Binder variants against a bacterial bS18 acetyltransferase

A tryptophan stands in a loop of the bacterial [ribosomal protein bS18]-alanine N-acetyltransferase, at a site it shares with several tyrosines, many acidic side chains and a nonpolar patch of strands. This enzyme is the target, and the binder is a helical miniprotein of 73 residues. Every structure and binding effect described here is computed, and none has been measured.

Target sequence: MIIYREMVAFDLGAVQAMERAVYPDDAWSLAQFKEELAGVPRSRFYIVACEGQAIVGYAGIAITQDVADIHTLTVTPKYRRRGIGKELLRQIEGWAIEKGALSLMLEMRVENSEAEPLYEAAGYEAISERKHYYGTGVHAIIMKKMVHYEK

Starting binder: DEEEDEEELRFALRLVYRRLFASRGSRPEFVARDVLEVAREFGMSLEEFVEEFRRYDPDSLDRLLAALEEALQ

Predicted starting complex, target first:
């Protein structure tokens, strides 16, 4: 059974360890995670996915004025393709929409074939490519989803 | 007009913001390059850019300043 709950400072050791395992060359530092949590709850929302006491995924989103930016969404490889990424995304989107976001955005590496289908299925569209964004030959894709509010 | 200029500035500020948070492996020199390019495009000093970014997202300001300090030393 996977439990989803807000990330707290006590989680950051385990979160950073998973971050380094999943992104060995470009992991966020512990300080970066602490800075993100300092914006909770005003401008940030961060959650973990747990099986028992083990963190198996996490996600975080920020809102600035009326645009939300997905900062991270990570599921450990062993737990991928079980709907955890979809549920993490649903929850951070829900927070941003409740906070009044009119659009949601993210950036990822162009060759991230696992994450791109997740966002496309959730209604995101690629709106830009930035060549060499992460260094020579490493490009980024920017994806965006508009939020519609019925009146 | 002024509303269109504010929207263009806000979009440019968001591009810098995304550099800070949107990718793993971002480097201080990429942040500084983006900041200086936006500042030049809008006729701003670096200090004026930083004040506009503070208005845009005060929670990210320390990360911006750290990147600029490292890149411009």
């Amino acid at each position: 059974m996977i439990i989803y709950r807000e990330m707290v400072a006590f989680d950051l050791g385990a979160v950073q360890a998973m971050e380094r395992a999943v992104y060995p060359d470009d992991a966020w530092s512990l300080a970066q995670f602490k800075e993100e949590l300092a914006g909770v709850p005003r401008s940030r929302f961060y959650i973990v996915a747990c099986e028992g006491q083990a963190i198996v995924g996490y996600a975080g989103i920020a809102i600035t004025q009326d645009v939300a930016d997905i900062h991270t969404l990570t599921v450990t490889p062993k737990y991928r393709r079980r709907g955890i990424g979809k549920e993490l995304l649903r929850q951070i989107e829900g927070w941003a929409i409740e906070k009044g976001a009119l659009s949601l955005m993210l950036e990822m590496r162009v060759e991230n074939s696992e994450a791109e289908p997740l966002y496309e299925a959730a209604g995101y569209e690629a709106i830009s490519e930035r060549k060499h964004y992460y260094g020579t030959g490493v490009h980024a894709i920017i994806m965006k989803k508009m939020v519609h509010y019925e009146k | 007009d002024e509303e269109e200029d504010e929207e263009e500035l806000r979009f440019a500020l968001r591009l810098v913001y995304r550099r800070l948070f949107a990718s793993r492996g971002s480097r201080p020199e990429f942040v500084a390059r983006d900041v200086l390019e936006v500042a030049r495009e809008f006729g701003m000093s670096l200090e004026e850019f930083v004040e506009e970014f503070r208005r845009y997202d005060p929670d990210s300001l320390d990360r911006l300043l750290a990147a600029l300090e490292e890149a411009l030393q």

Substitutions are always in the binder. Each variant is made from the best design so far and compared with it.

The first variant is R19I+R24Y. Binder R19, on helix 1, hydrogen-bonds to the backbone of target Y133. Binder R24, in the following loop, forms a salt bridge with target E19, hydrogen-bonds to T72 and lies against Y23 and D26. The predicted effect is negative, and the starting design stays. No reliable binding arrangement emerges, so the new contacts are unknown. Losing two charged hydrogen-bond donors is a plausible cause.

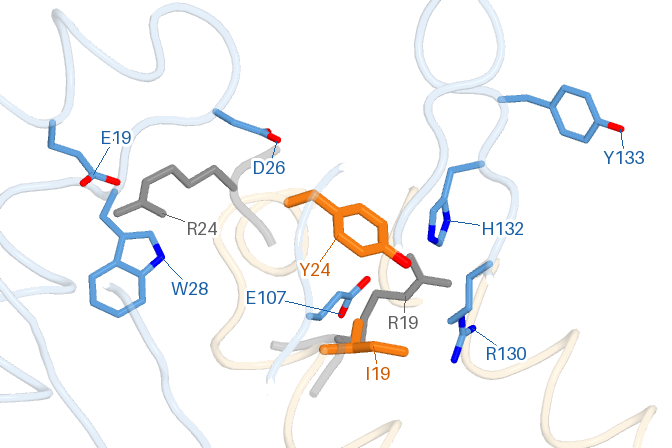
R19I+R24Y near target E19, D26 and Y133, with old side chains in gray, new ones in orange and target residues in blue. In every panel, a dashed line is a polar contact in that particular model; only those that persist from model to model count as bonds in the text.

In F21V+R63K, binder F21 on helix 1 starts against target E36 and H71, while binder R63 on helix 4 pairs with target E35 and E36. Here the predicted effect is strongly positive, and both substitutions are kept. The valine only grazes the target, the lysine retains the E35 salt bridge, and binder L15 gains contact with target R130. Smaller side chains may let the helices settle better, though neither substitution can be credited alone.

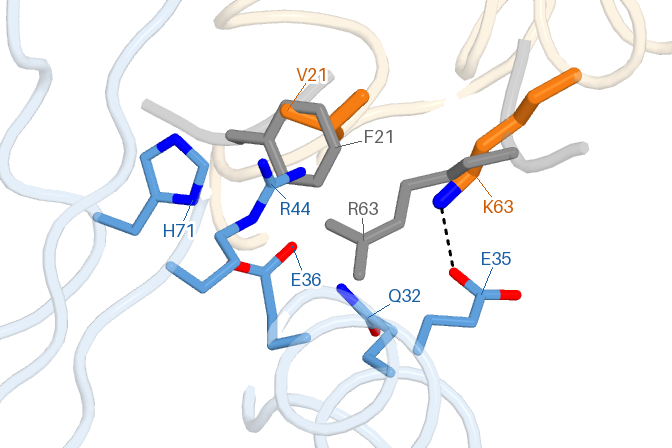
F21V+R63K with target Q32, E35, E36 and H71.

L15Y+A22N changes binder L15, which rests on target R130 and I142, and binder A22, which meets target H71 and hydrogen-bonds through its backbone to W28. The predicted effect is strongly negative, and the pair is dropped. The binder's placement becomes too uncertain to read contacts from. Both replacements are larger and more polar, and may fit poorly on this face of helix 1.

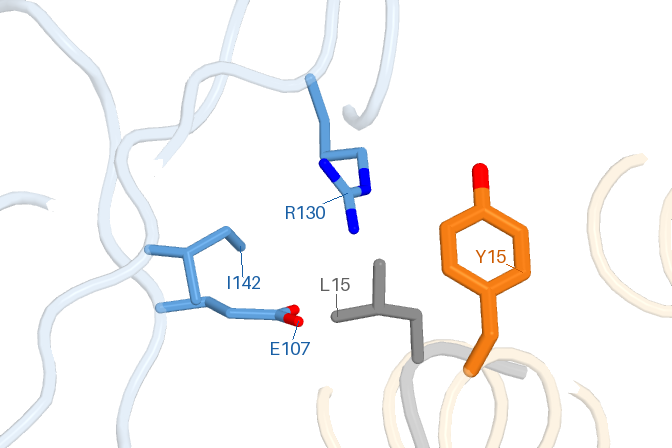
L15Y with target E107, R130 and I142.

Next comes R14W+F30D. Binder R14 now lies across target V67, D69 and M105, and binder F30, on helix 2, just brushes target G135. With a positive predicted effect, this becomes the best design so far. The tryptophan covers target M105, L106 and I142 and hydrogen-bonds to D69, while the aspartate makes no lasting contact. Binder R18 also gains a salt bridge to target D69. A broad ring probably suits this largely nonpolar patch, although F30D may contribute.

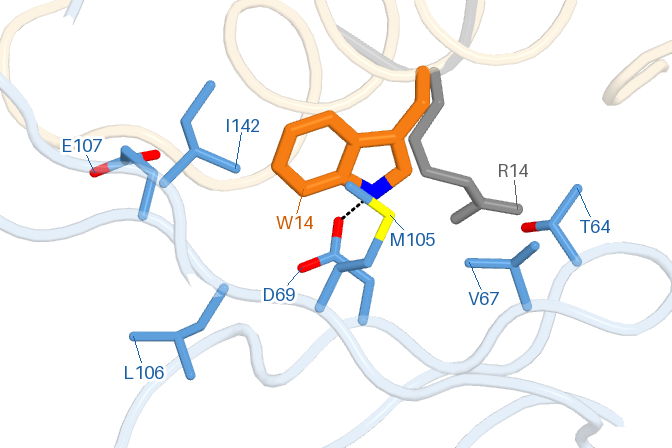
R14W with target D69, M105, L106 and I142.

L15N+R24P replaces the binder leucine on target R130 and I142 and the loop arginine paired with target E19. The predicted effect is negative by a wide margin, so neither is kept. The asparagine hydrogen-bonds to target R130 but leaves I142, and the proline touches target D26 and Y134 without bonding to E19 or T72. Binder R19 also ends up near the like charge of target R130. The lost salt bridge and nonpolar cover are likely costs.

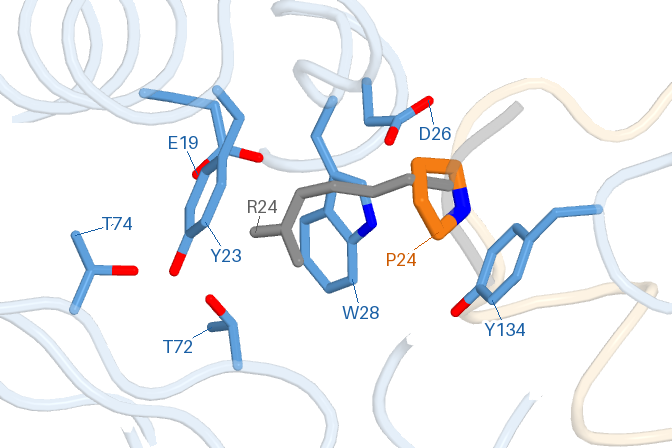
R24P with target E19, D26, T72 and Y134.

In R18F+R55A, binder R18 begins with salt bridges to target D69 and E107 and hydrogen bonds to the backbone of I70 and E107. Binder R55, on helix 3, skims target Q65. The predicted effect is neutral, and the best design so far stands. The phenylalanine lies against target D69, I70 and E107, and the binder backbone at 55 and 56 bonds to target Q65. Position 18 apparently can do without a charge, perhaps because these contacts compensate.

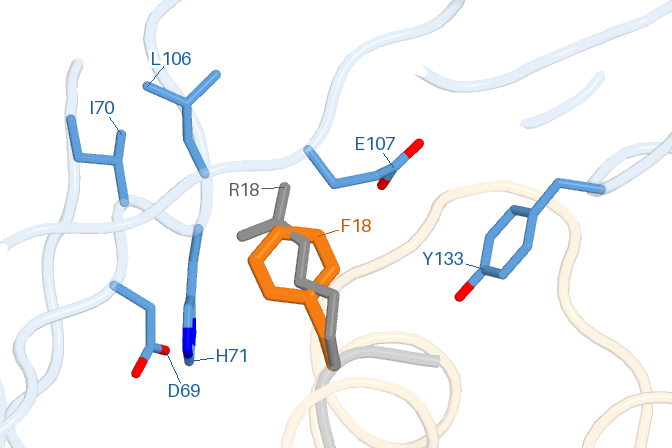
R18F with target D69, I70 and E107.

R24Y+K63F puts rings in place of the binder's salt-bridge partners for target E19 and E35. A large negative effect is predicted, and the variant is discarded. The tyrosine hydrogen-bonds to target E19 and touches D26 and W28, while the phenylalanine leans on target E35. Neutral rings are probably poor replacements for positive charges beside these carboxylates.

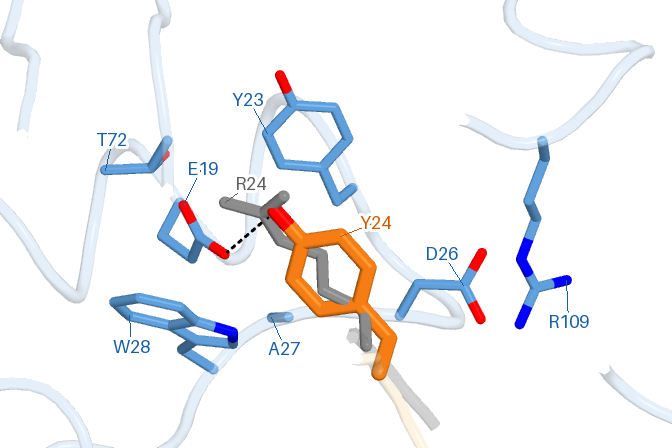
R24Y with target E19, D26, W28 and T72.

A22G+K63P alters the binder alanine beside target W28 and H71 and the lysine paired with target E35. Its predicted effect is negative, and it is set aside. The glycine keeps only a faint touch on the target, and the proline has no steady partner. Both residues also tend to destabilize helices, which may add to the cost of the lost contacts.

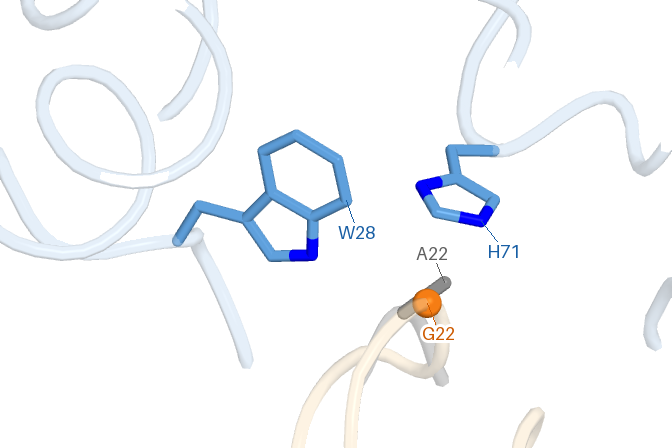
A22G with target W28 and H71.

R18K+R19L edits neighboring binder arginines, one bridging target D69 and E107, the other bonded to the backbone of target Y133. The predicted effect comes out negative, and both arginines stay. The lysine keeps the salt bridge to D69 but not to E107, and the leucine touches Y133 without a hydrogen bond. Since the earlier phenylalanine variant tolerates losing the charge at 18, position 19 is the likelier source of the cost.

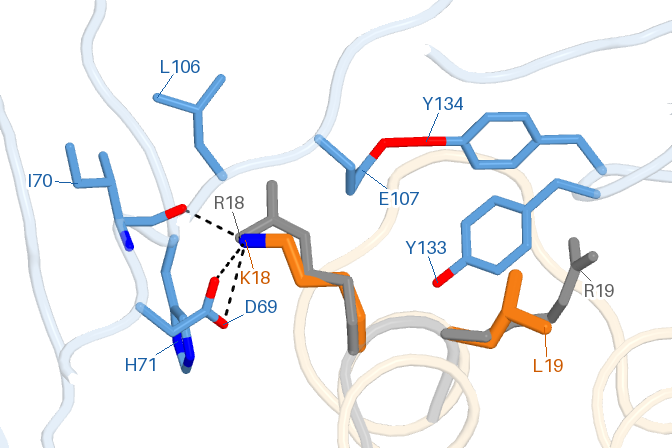
R18K+R19L with target D69, I70, E107 and Y133.

W14L+R19M exchanges the binder tryptophan over target D69, M105, L106 and I142, along with the arginine at target Y133. The predicted effect is negative, and nothing is carried forward. The leucine reaches only target V67 and M105, and the methionine makes glancing contact with target R130 and Y133. Reduced coverage and the missing backbone bond could each be responsible.

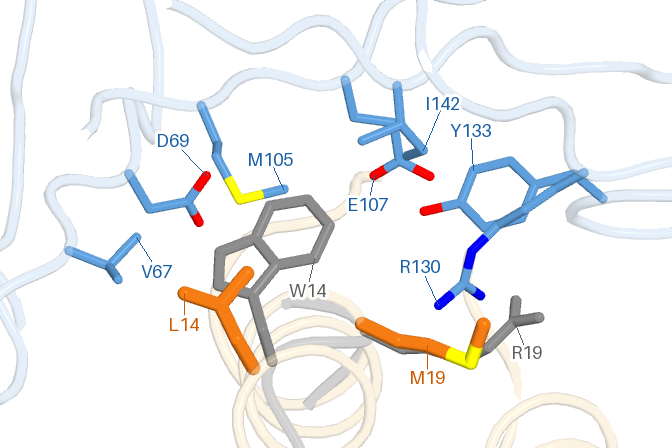
W14L+R19M with target V67, M105, R130 and Y133.

In Y56Q+D57N, both original binder residues rest on target T64, where helix 3 runs into a loop. The predicted effect is essentially nil, so the originals remain. Both amides sit only loosely against T64, with the glutamine also near target Q65. These contacts seem to contribute little.

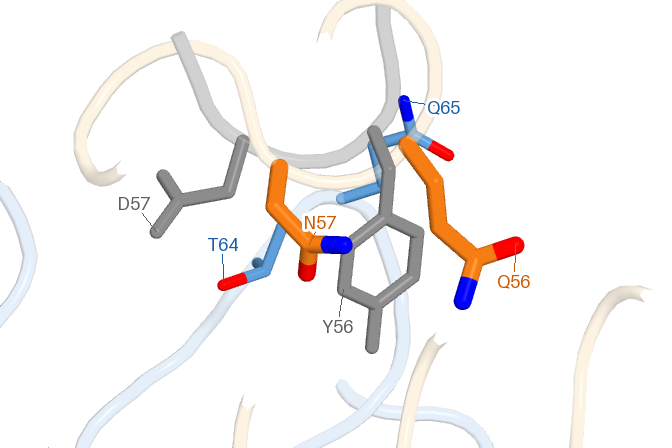
Y56Q+D57N with target T64 and Q65.

F11Y+A22K changes binder F11, which lies on target M105, I127 and I142 from helix 1, and the alanine next to target W28 and H71. The predicted effect is sharply negative, and the variant is dropped. The tyrosine holds only M105, while the lysine keeps the backbone bond to W28 and presses against W28 and H71. A hydroxyl may be unwelcome in the nonpolar patch, or the lysine may crowd the target's rings.

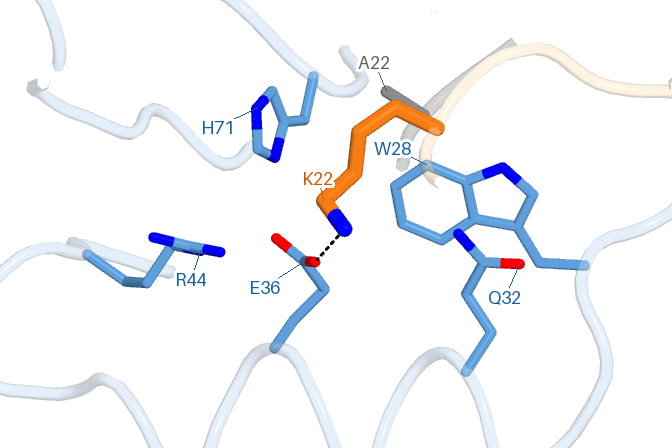
A22K with target W28, E36 and H71.

Y17N+R18H replaces binder Y17, which lies against target D69 and hydrogen-bonds to H71, and the arginine bridging target D69 and E107. This pair has a positive predicted effect and is carried forward. The histidine hydrogen-bonds to both carboxylates, the asparagine scarcely reaches target T64, and binder W14 loses its bond to target D69. A compact polar ring may fit well between the acids, but the contacts alone do not explain the gain or separate the two substitutions.

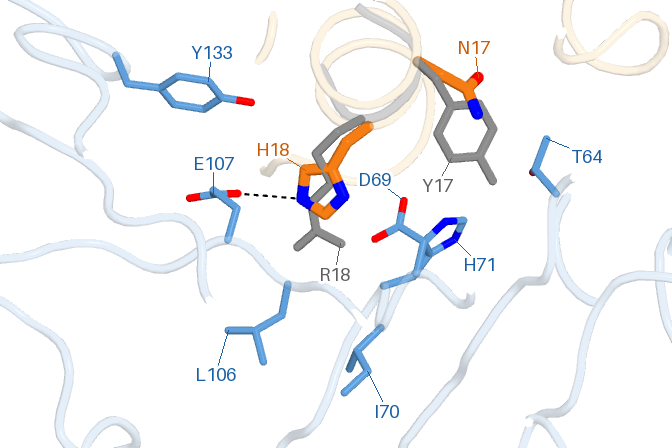
Y17N+R18H with target T64, D69, H71 and E107.

In R10K+R24K, binder R10 on helix 1 starts with a hydrogen bond to target Q65 and a salt bridge to D66, and binder R24 engages target E19 and T72. The predicted effect is neutral, and the arginines are retained. The lysines preserve both salt bridges and the bond to T72, though the bond to Q65 goes. A flexible, positively charged side chain appears sufficient at each position.

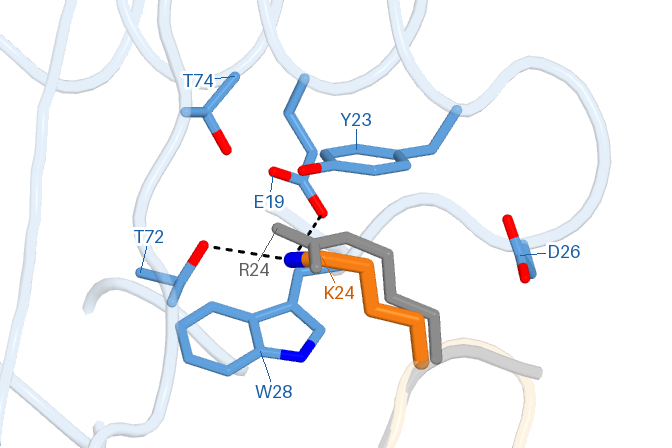
R24K with target E19, Y23, D26 and T72.

R10H+R24I revisits the binder arginines paired with target D66 and E19. This time the predicted effect is negative, and neither substitution is adopted. The histidine has no lasting contact, and the isoleucine touches only target D26. Set beside the lysine variant, this suggests that at least one of these salt bridges matters.

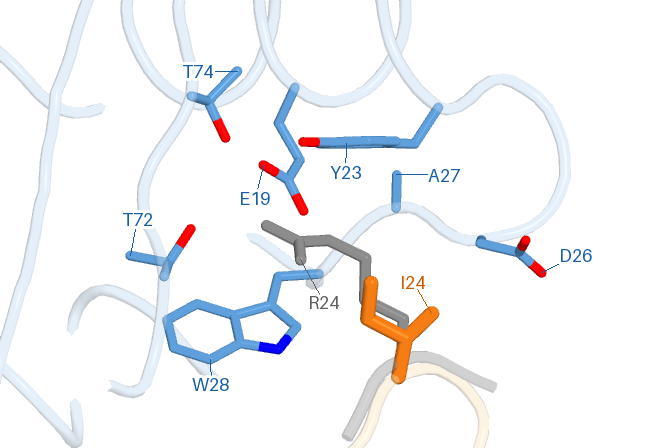
R24I with target E19, D26 and T72.

F11L+R24P changes the binder phenylalanine on target M105 and I142 and the loop arginine at target E19 and T72. The predicted effect is negative, leaving the best design so far unchanged. The leucine hardly reaches target M105 and I127, and the proline again lies on target D26 and Y134. Thinner nonpolar contact and the missing charge probably both count.

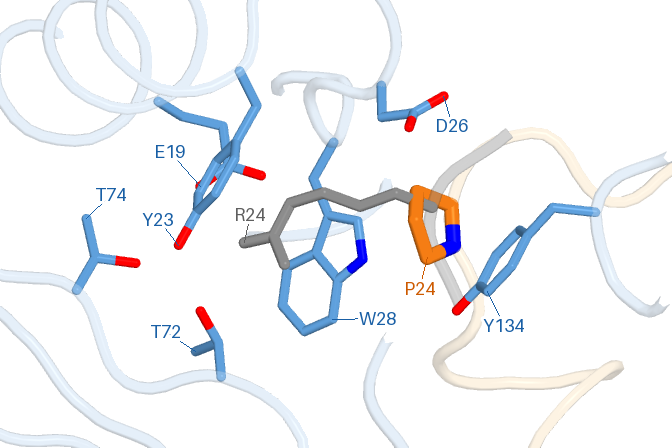
R24P with target E19, Y23, D26 and Y134.

W14F+Y56Q alters the binder tryptophan over target M105, L106 and I142 and the tyrosine on target T64. A negative effect is predicted, and the pair is not kept. The phenylalanine meets target V67, D69 and M105 but misses L106 and I142, and the glutamine grazes target T64 and Q65. Y56Q was part of a neutral variant earlier, so the smaller ring at 14 is the more likely cause.

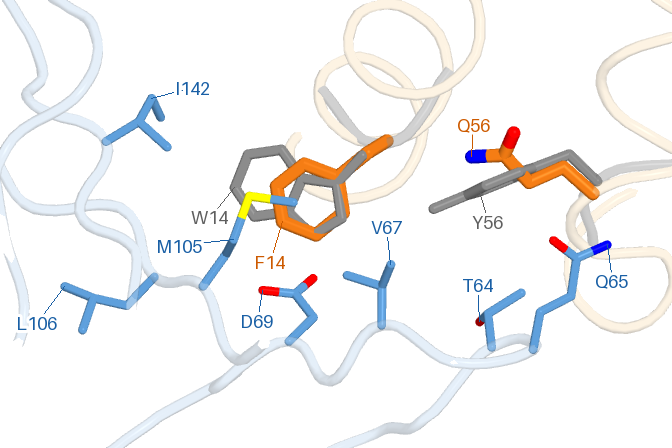
W14F+Y56Q with target T64, V67, M105, L106 and I142.

In V21Y+L61V, binder V21 lightly touches target W28, Q32, E36 and H71, and binder L61 on helix 4 has no steady target contact. The predicted effect is neutral, so neither is adopted. The tyrosine rests on target E35 and H71, the new valine stays clear of the target, and binder L15 loses target I142. Position 21 evidently tolerates a ring, which cautions against attributing the earlier gain simply to its size.

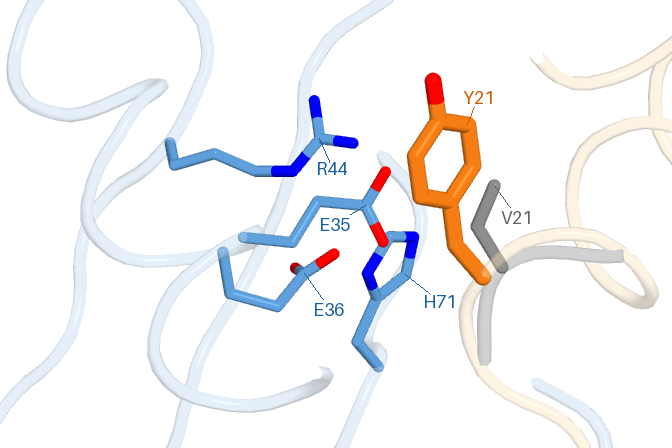
V21Y with target E35, E36 and H71.

The best design overall carries R14W+Y17N+R18H+F21V+F30D+R63K. Its predicted effect relative to the start is strongly positive, and its interface is modelled with confidence.

Final binder: DEEEDEEELRFALWLVNHRLVASRGSRPEDVARDVLEVAREFGMSLEEFVEEFRRYDPDSLDKLLAALEEALQ

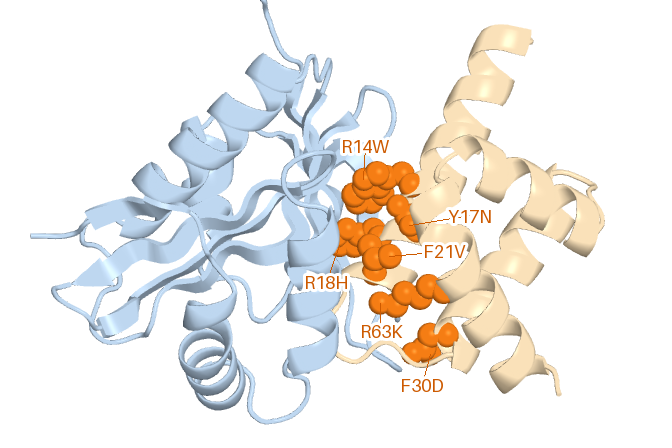
The final complex, with the target in pale blue, the binder in pale orange and side chains that differ from the start as orange spheres.

The predictions favor an interface carried by helix 1 and the following loop, although each preference is inferred from paired substitutions. Over target M105, L106 and I142, they favor tryptophan at binder position 14, flanked by phenylalanine at 11 and leucine at 15. Histidine at 18, paired with asparagine at 17, suits target D69 and E107. Arginine at 19 supplies a bond to the backbone of target Y133, and alanine at 22 fits beside target W28 and H71.

The predictions also favor arginine or lysine at binder position 24 for target E19 and T72, either one at 10 for target D66, and lysine at 63 for target E35. Binder positions 21, 55, 56, 57 and 61 appear more tolerant. The changes to avoid are uncharged residues at 24, nonpolar ones at 19, smaller or more polar ones at 11, leucine or phenylalanine at 14, polar ones at 15, glycine or larger side chains at 22, and proline or phenylalanine at 63.